Q: A tyrosine stands out among the strands that form this site on an AsnC family transcriptional regulator. How does the starting nanobody meet it?

The target is: MVVAYVMVKAASGDADRIREAIRDLDGVAEAHIVAGDMDFVVKVDVADPTDVKRVAADGVQAISGVEDTQTYIAMG

The starting nanobody is: QLQLVESGGGLVQAGGSMRLSCAASGTSDILLMGWHRQAPGKQRELVAKIFGDETRYDDSVKGRFTISRDNTKNTVYLQMNSLKVEDTAVYYCAAILPEDLGKEYWGQGTQVTVSS

The two are predicted to dock like this:
Amino acid sequence: MVVAYVMVKAASGDADRIREAIRDLDGVAEAHIVAGDMDFVVKVDVADPTDVKRVAADGVQAISGVEDTQTYIAMG
Amino acid sequence: QLQLVESGGGLVQAGGSMRLSCAASGTSDILLMGWHRQAPGKQRELVAKIFGDETRYDDSVKGRFTISRDNTKNTVYLQMNSLKVEDTAVYYCAAILPEDLGKEYWGQGTQVTVSS
Repeated sequence: MVVAYVMVKAASGDADRIREAIRDLDGVAEAHIVAGDMDFVVKVDVADPTDVKRVAADGVQAISGVEDTQTYIAMG
Repeated sequence: QLQLVESGGGLVQAGGSMRLSCAASGTSDILLMGWHRQAPGKQRELVAKIFGDETRYDDSVKGRFTISRDNTKNTVYLQMNSLKVEDTAVYYCAAILPEDLGKEYWGQGTQVTVSS
């Protein structure tokens, strides 16, 4: 079991739509809108560290409007 | 219950420097900390965030401001250099805990005034 946290920045779009699209991705446990210009915090809970990249890069990054992601893997 | 207390604000001459501090009490495990500011008549805007070892800055402060943190003191800092009159604002510290991502904690703010 691997827990990771992903900071997400979107360039434009409906924040509610993007949050729900993130929540629908396999491996996403939580997604929340946070203060900033279209910023989100995401909790990822997956079996394997390589799945963290799949969720962040292949999943979250692919959502229309998402500009950038930064990932922190929890050390515990 | 997390509490955030900002300090270090005040009056500074344009071109000068100032360092803000934000001390967090009530927990030792903070996922995200950041600084926001609100100028008179404007909406609150992001200045800088620190998330693990990663930092992000608003374009208006890039190269002039540096966010850092001391996990042993549970404190985040904002070093502000080459200050401009347009940096005048109330600066707020914000934090998110890993166990409750849906709740952003906010400090009461510290006034920074940059005079020409």

A: That is target Tyr5, numbering each chain sequentially rather than by an antibody scheme. Binder Leu31 in CDR1, Phe51 in CDR2, and Pro98 and Leu101 in CDR3 surround it. Binder Lys49 and Arg56 form salt bridges to target Asp39, while binder His36, Glu104 and Trp106 meet the target loop at Ala35. All structures and binding outcomes here are computer predictions, not measurements. Each variant is compared with its parent, the best design so far.

Q: What does Phe51→Gly/Leu101→Ile do?

A: Predicted binding is far weaker. Binder Phe51 covers target Tyr5, Val6, Met7, Thr71 and Tyr72, and Leu101 sits among target Tyr5, Glu30, His32, Val41 and Lys43. The variant cannot be placed reliably. Losing the ring plausibly leaves a gap, but neither mutation is tested alone.

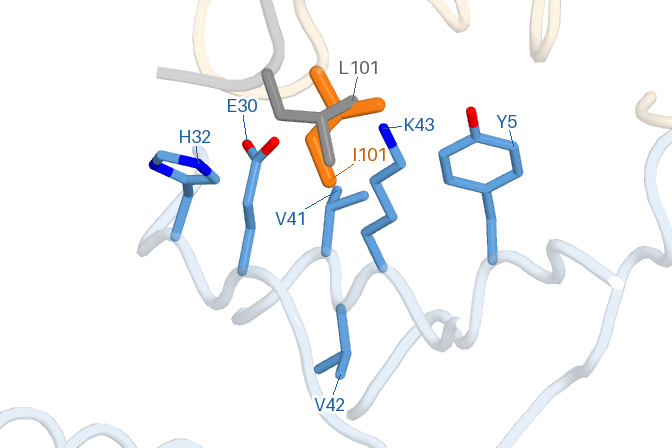
Leu101→Ile, old side chain gray and new orange, with target residues including Tyr5, His32 and Val41 in blue. These views use one predicted model apiece and draw its polar contacts as dashes; only those that persist from model to model count as bonds in the text.

Q: And Gly52→Phe/Leu101→Lys?

A: This variant is predicted to bind far more weakly, with no dependable binding geometry. Binder Gly52 only grazes target Tyr72. A ring there may crowd CDR2, or lysine may bring an unwelcome charge beside target Val41 and Lys43.

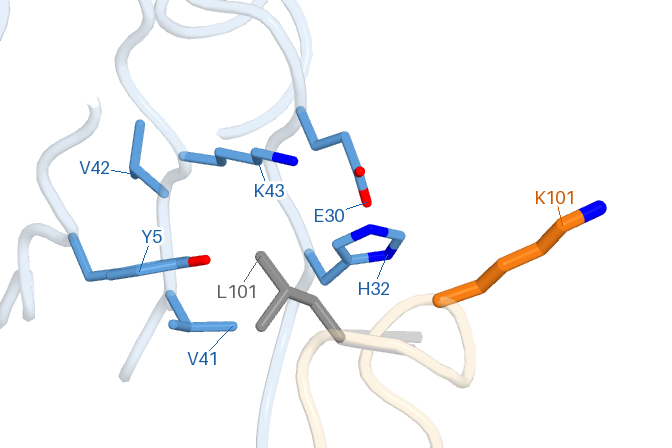
Leu101→Lys overlaid on the parent's pose, near target Tyr5, Glu30, Val41 and Lys43.

Q: What about Phe51→Gln alone?

A: Predicted binding is greatly reduced, and the variant's placement is uncertain. A polar amide is probably a poor substitute for a hydrophobic ring lying over target Tyr5, Met7 and Tyr72.

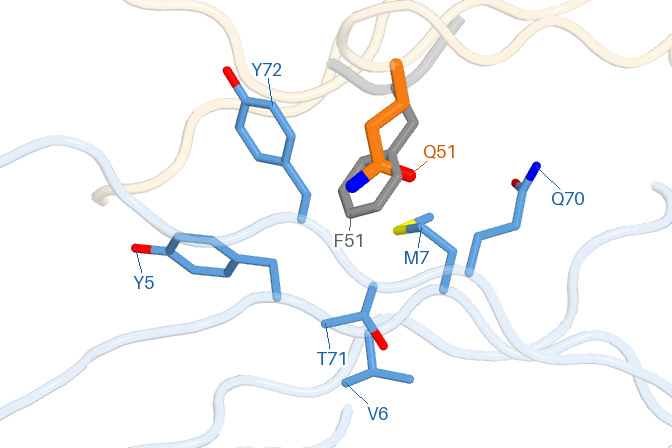
Phe51→Gln beside target Tyr5, Met7 and Tyr72.

Q: How does Leu32→Ala/Glu54→Asp/Arg56→Tyr fare?

A: Predicted binding is weaker. Binder Ala32 no longer reaches target Met7, and Tyr56 gives up arginine's packing against target Lys9 and its salt bridges to target Asp39 and Asp68. Either acid at position 54 just brushes target Gln70. The cost could come from either set of lost contacts.

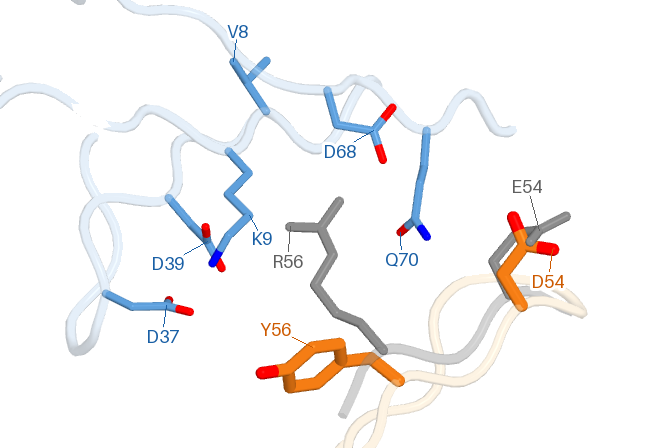
Arg56→Tyr and Glu54→Asp near target Lys9, Asp39, Asp68 and Gln70.

Q: What happens with Pro98→Phe?

A: It is predicted to bind more tightly and becomes the parent. Proline in this CDR3 position touches target Tyr5, whereas phenylalanine also reaches target Tyr72. The wider aromatic contact seems to outweigh binder Glu104 slipping off target Val34.

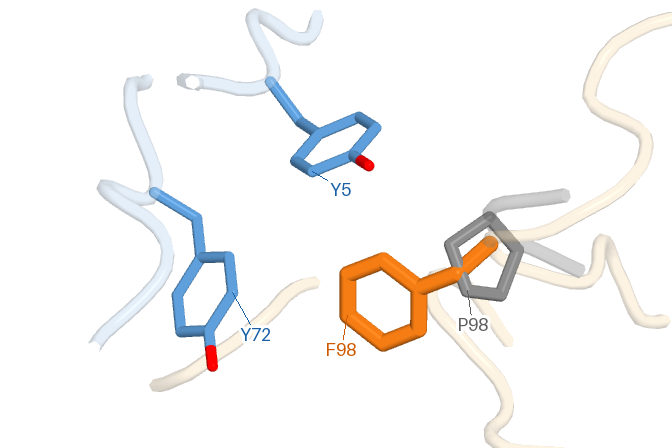
Pro98→Phe with target Tyr5 and Tyr72.

Q: And Arg56→Tyr by itself?

A: The predicted effect is strongly negative. Arginine's contacts with target Lys9 and Asp39 disappear, and tyrosine merely skims target Gln70. Binder Lys49 also loses its hydrogen bond to the target Ala35 backbone, and Glu54 its packing against target Gln70. A neutral ring apparently cannot replace the charge pair.

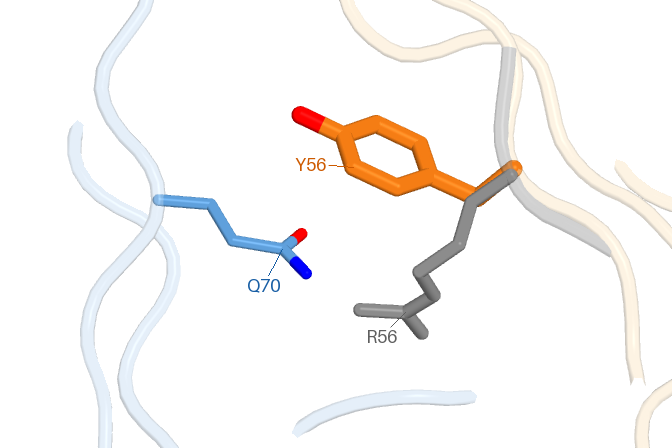
Arg56→Tyr near target Gln70, with the parent overlaid on the variant's pose.

Q: What does Ile96→Trp/Phe98→Tyr/Leu101→Ala give?

A: Predicted binding is much weaker, and no reliable complex emerges. In the parent, these CDR3 residues meet target Val34, target Tyr5 and Tyr72, and target Tyr5, His32 and Lys43, respectively. Tryptophan's bulk, the added hydroxyl or a cavity left by alanine could each contribute.

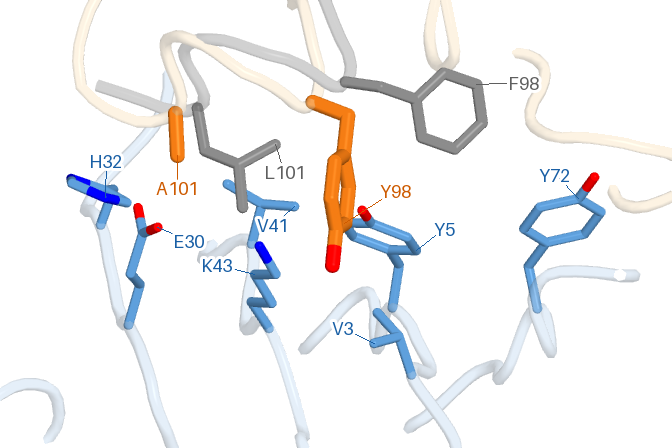
Leu101→Ala and Phe98→Tyr overlaid on the parent's pose, near target Tyr5, His32 and Tyr72.

Q: How about Lys49→Asn/Glu54→Gly/Phe98→Leu?

A: The combination is predicted to destabilize the complex greatly. Binder Asn49 hardly reaches target Met7 and lacks lysine's bonds to target Ala35 and Asp39, while binder Arg56 loses its salt bridge too. Gly54 only grazes target Gln70, and Leu98 keeps target Tyr5 but not Tyr72. Leaving target Asp39 unpaired is one likely cost among several.

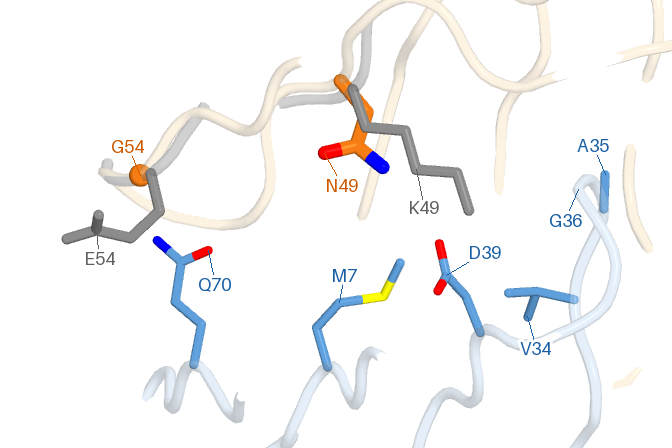
Lys49→Asn and Glu54→Gly near target Met7, Ala35, Asp39 and Gln70.

Q: And Phe51→Met/Leu101→Ile?

A: Predicted binding is improved, and both mutations join Phe98 in the parent. Met51 keeps target Tyr5, Val6, Met7 and Tyr72 but releases target Gln70 and Thr71. Ile101 adds target Glu30 and Val41 to leucine's contacts. Binder Glu54 and the Thr55 backbone now hydrogen-bond to target Gln70. Binder Glu104 replaces Ile96 against target Val34, and Lys49 loses its bond to target Ala35.

Flexible methionine may let CDR2 settle against the strands, though the credit cannot be divided. Since Ile101 is tolerated here, glycine looks the likelier problem in Phe51→Gly/Leu101→Ile.

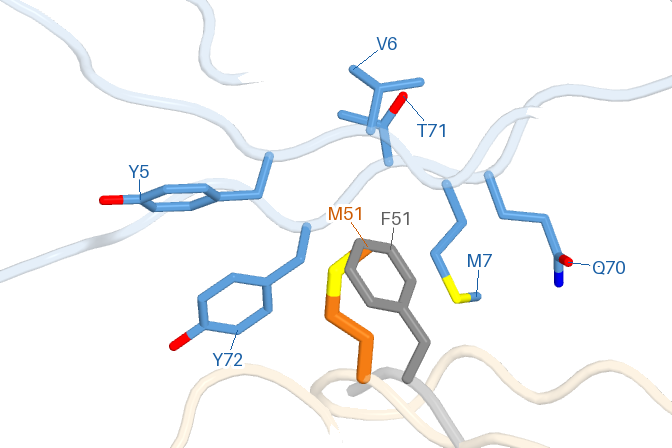
Phe51→Met among target Tyr5, Met7, Gln70 and Tyr72.

Q: What does Gly52→Pro do?

A: Predicted binding is far weaker. Binder Pro52 and Asp53 gain packing against target Tyr72, and Arg56 bonds to the target Thr69 backbone. However, Met51 trades target Tyr5 and Val6 for Gln70, and Lys49 loses its salt bridge to target Asp39. Rigid proline probably reshapes CDR2, exchanging central contacts for peripheral ones.

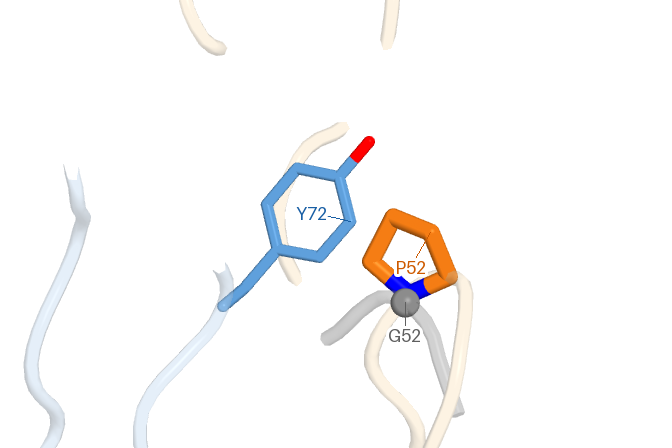
Gly52→Pro beside target Tyr72.

Q: And Gly102→Tyr?

A: The predicted effect is strongly negative. This CDR3 glycine lightly touches target His32. A large ring may not fit, or the loop may need glycine's flexibility, but the variant's structure is too uncertain to tell.

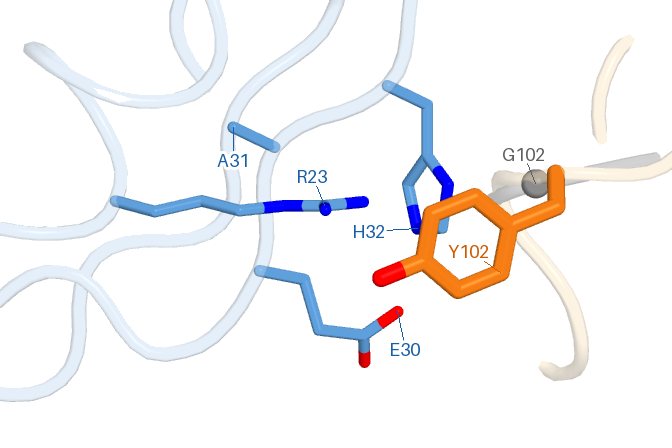
Gly102→Tyr overlaid on the parent's pose, near target Arg23, Glu30 and His32.

Q: How does Met51→Leu/Thr55→Leu compare?

A: It is predicted to bind much more weakly. Leu51 holds target Met7 and Tyr72 and picks up Gln70, but misses target Tyr5 and Val6. The backbone bond from binder position 55 to target Gln70 goes, as does Arg56's packing against target Lys9. Either mutation could unseat CDR2.

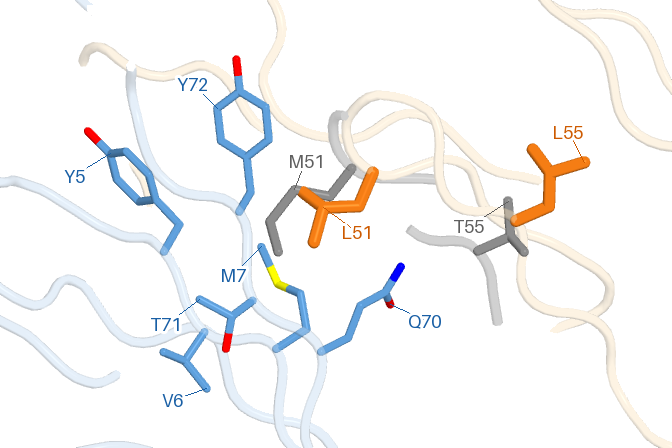
Met51→Leu/Thr55→Leu near target Tyr5, Met7, Gln70 and Tyr72.

Q: What about Arg56→Thr?

A: Predicted binding is sharply reduced. Threonine hydrogen-bonds to target Gln70 but reaches neither target Lys9 nor Asp39. Binder Met51 also loses target Val6, and Glu54 its bond to target Gln70. Together with the tyrosine result, this suggests that the position needs length and positive charge.

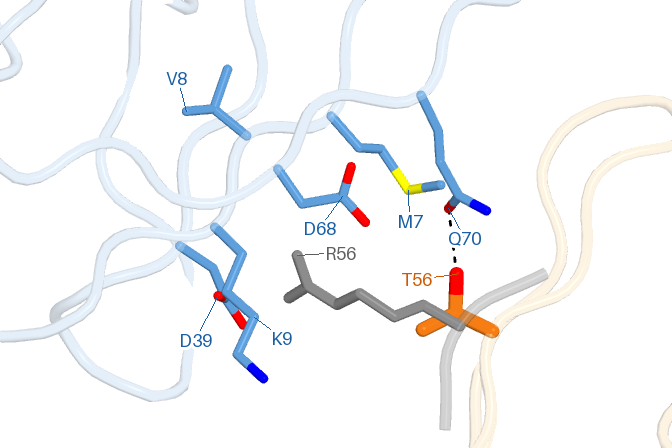
Arg56→Thr near target Lys9, Asp39 and Gln70.

Q: And Met51→Ile?

A: It is predicted to destabilize the complex severely. Isoleucine retains target Met7 and Tyr72 but not Tyr5 or Val6. Although binder Leu31 gains target Tyr72, binder His36, Lys49 and Thr55 lose contacts with target Ala35, Met7 and Gln70, respectively. Hydrophobicity alone seems insufficient, as this branched side chain lacks the reach of methionine or phenylalanine.

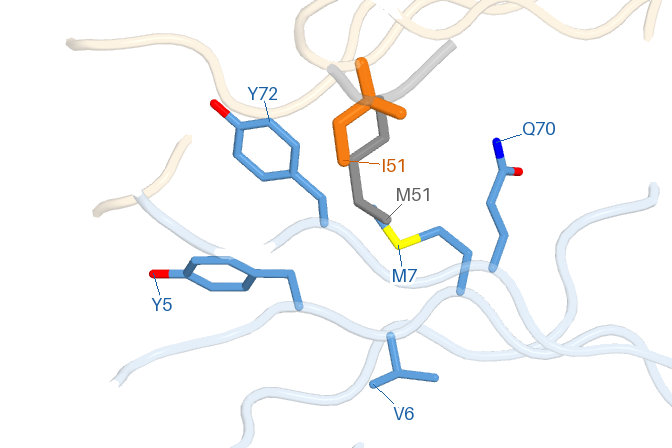
Met51→Ile beside target Tyr5, Val6, Met7 and Tyr72.

Q: What comes of Ser28→Asp/Leu32→Ile/Glu54→Gly?

A: Predicted binding is stronger, and all three mutations enter the parent. Binder position 28 in CDR1 makes no lasting target contact either way, and Ile32 rests on target Met7 as leucine does. Gly54 gives up packing and a hydrogen bond with target Gln70, only brushing it and target Met7. These contacts do not explain the gain.

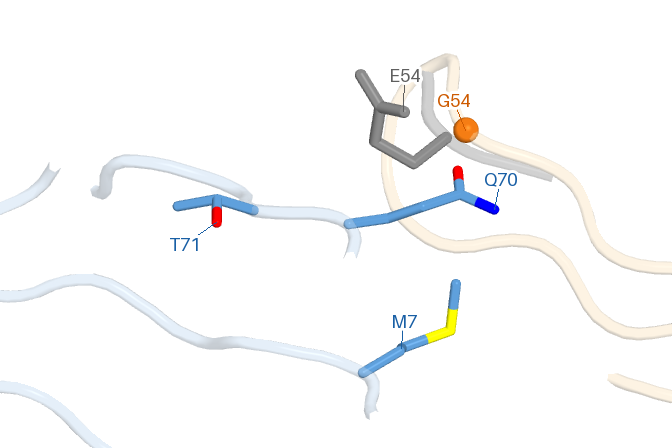
Glu54→Gly near target Met7, Gln70 and Thr71.

Q: And Ile32→Gly?

A: Predicted binding is much weaker. Glycine loses the contact with target Met7. Binder Leu31 gains target Tyr72, but Arg56 now has its positive charge close to that of target Lys9. A hydrophobic side chain at position 32 probably helps seat the interface.

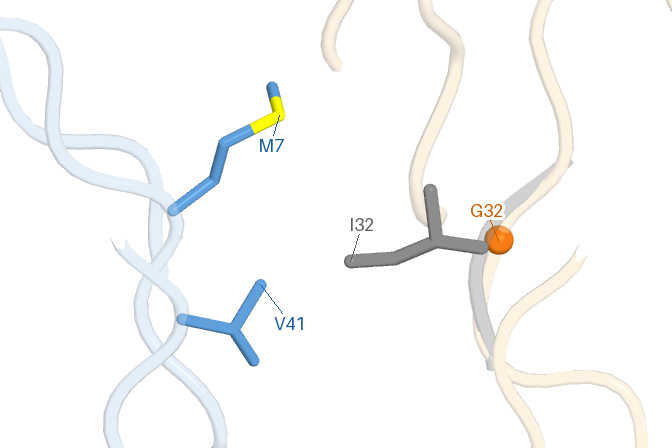
Ile32→Gly with target Met7 and Val41.

Q: What does Glu104→Arg do?

A: The variant is predicted to bind far more weakly. Arginine still touches target Val34 but loses glutamate's packing against target Ala35 and the hydrogen bond to its backbone. Binder framework residues His36 and Trp106 leave that alanine too. Glutamate can accept a hydrogen bond from a backbone amide, which arginine's side chain cannot, so it may anchor this edge.

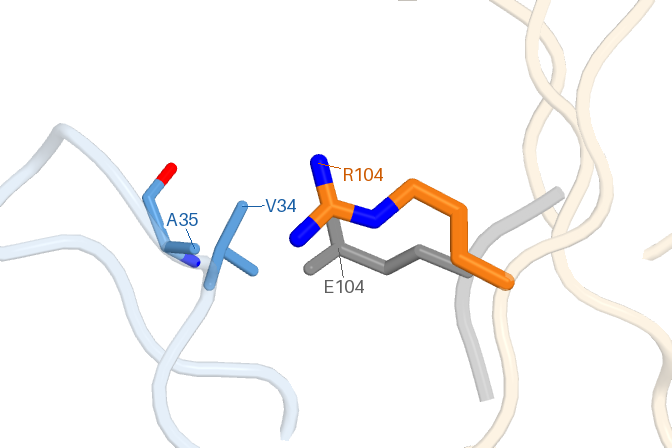
Glu104→Arg beside target Val34 and Ala35.

Q: How about Met51→Val/Arg56→Tyr/Ile101→Leu?

A: Predicted binding is greatly reduced. Val51 keeps only target Met7, Tyr56 exchanges target Lys9 and Asp39 for Gln70, and Leu101 drops target Glu30 and Val42. Binder Leu31 gains target Tyr72, but Lys49 loses target Met7 and Asp39, and His36 loses target Ala35. The losses at positions 51 and 56 echo earlier variants, though no mutation is isolated here.

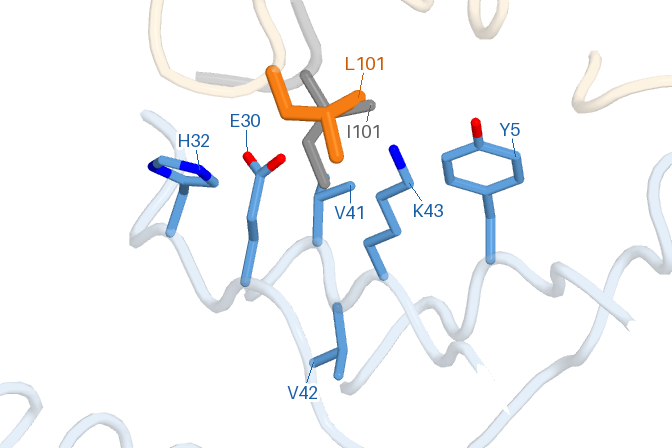
Ile101→Leu among target Tyr5, Glu30, His32, Val41, Val42 and Lys43.

Q: Which design is best overall?

A: The one carrying Ser28→Asp/Leu32→Ile/Phe51→Met/Glu54→Gly/Pro98→Phe/Leu101→Ile. It is predicted to bind far more tightly than the starting nanobody, with a confidently modelled interface.

Its sequence is: QLQLVESGGGLVQAGGSMRLSCAASGTDDILIMGWHRQAPGKQRELVAKIMGDGTRYDDSVKGRFTISRDNTKNTVYLQMNSLKVEDTAVYYCAAILFEDIGKEYWGQGTQVTVSS

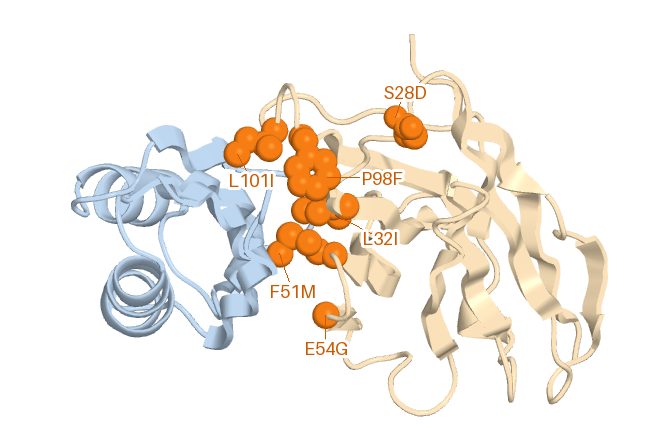
The whole final complex, target pale blue and binder pale orange, with side chains that differ from the start as orange spheres.

Q: What does this target want from a binder?

A: The predictions favor hydrophobic cover over target Tyr5, Met7 and Tyr72. On the binder, that means a far-reaching nonpolar side chain at 51, such as methionine, with phenylalanine at 98 spanning both tyrosines and isoleucine or leucine at 32 and 101. Around that core, they favor positive Lys49 and Arg56 paired with target Asp39, the Thr55 backbone bonded to target Gln70, and Glu104 holding target Ala35 alongside binder His36 and Trp106.

They disfavor small, polar or branched aliphatic residues at binder position 51, stripping the side chain from 32, neutral replacements at 56, charge reversal at 104, and proline or a large ring in place of Gly52, as well as tyrosine in place of Gly102. New contacts at the rim appear not to compensate for losing the central packing or the salt bridges to target Asp39.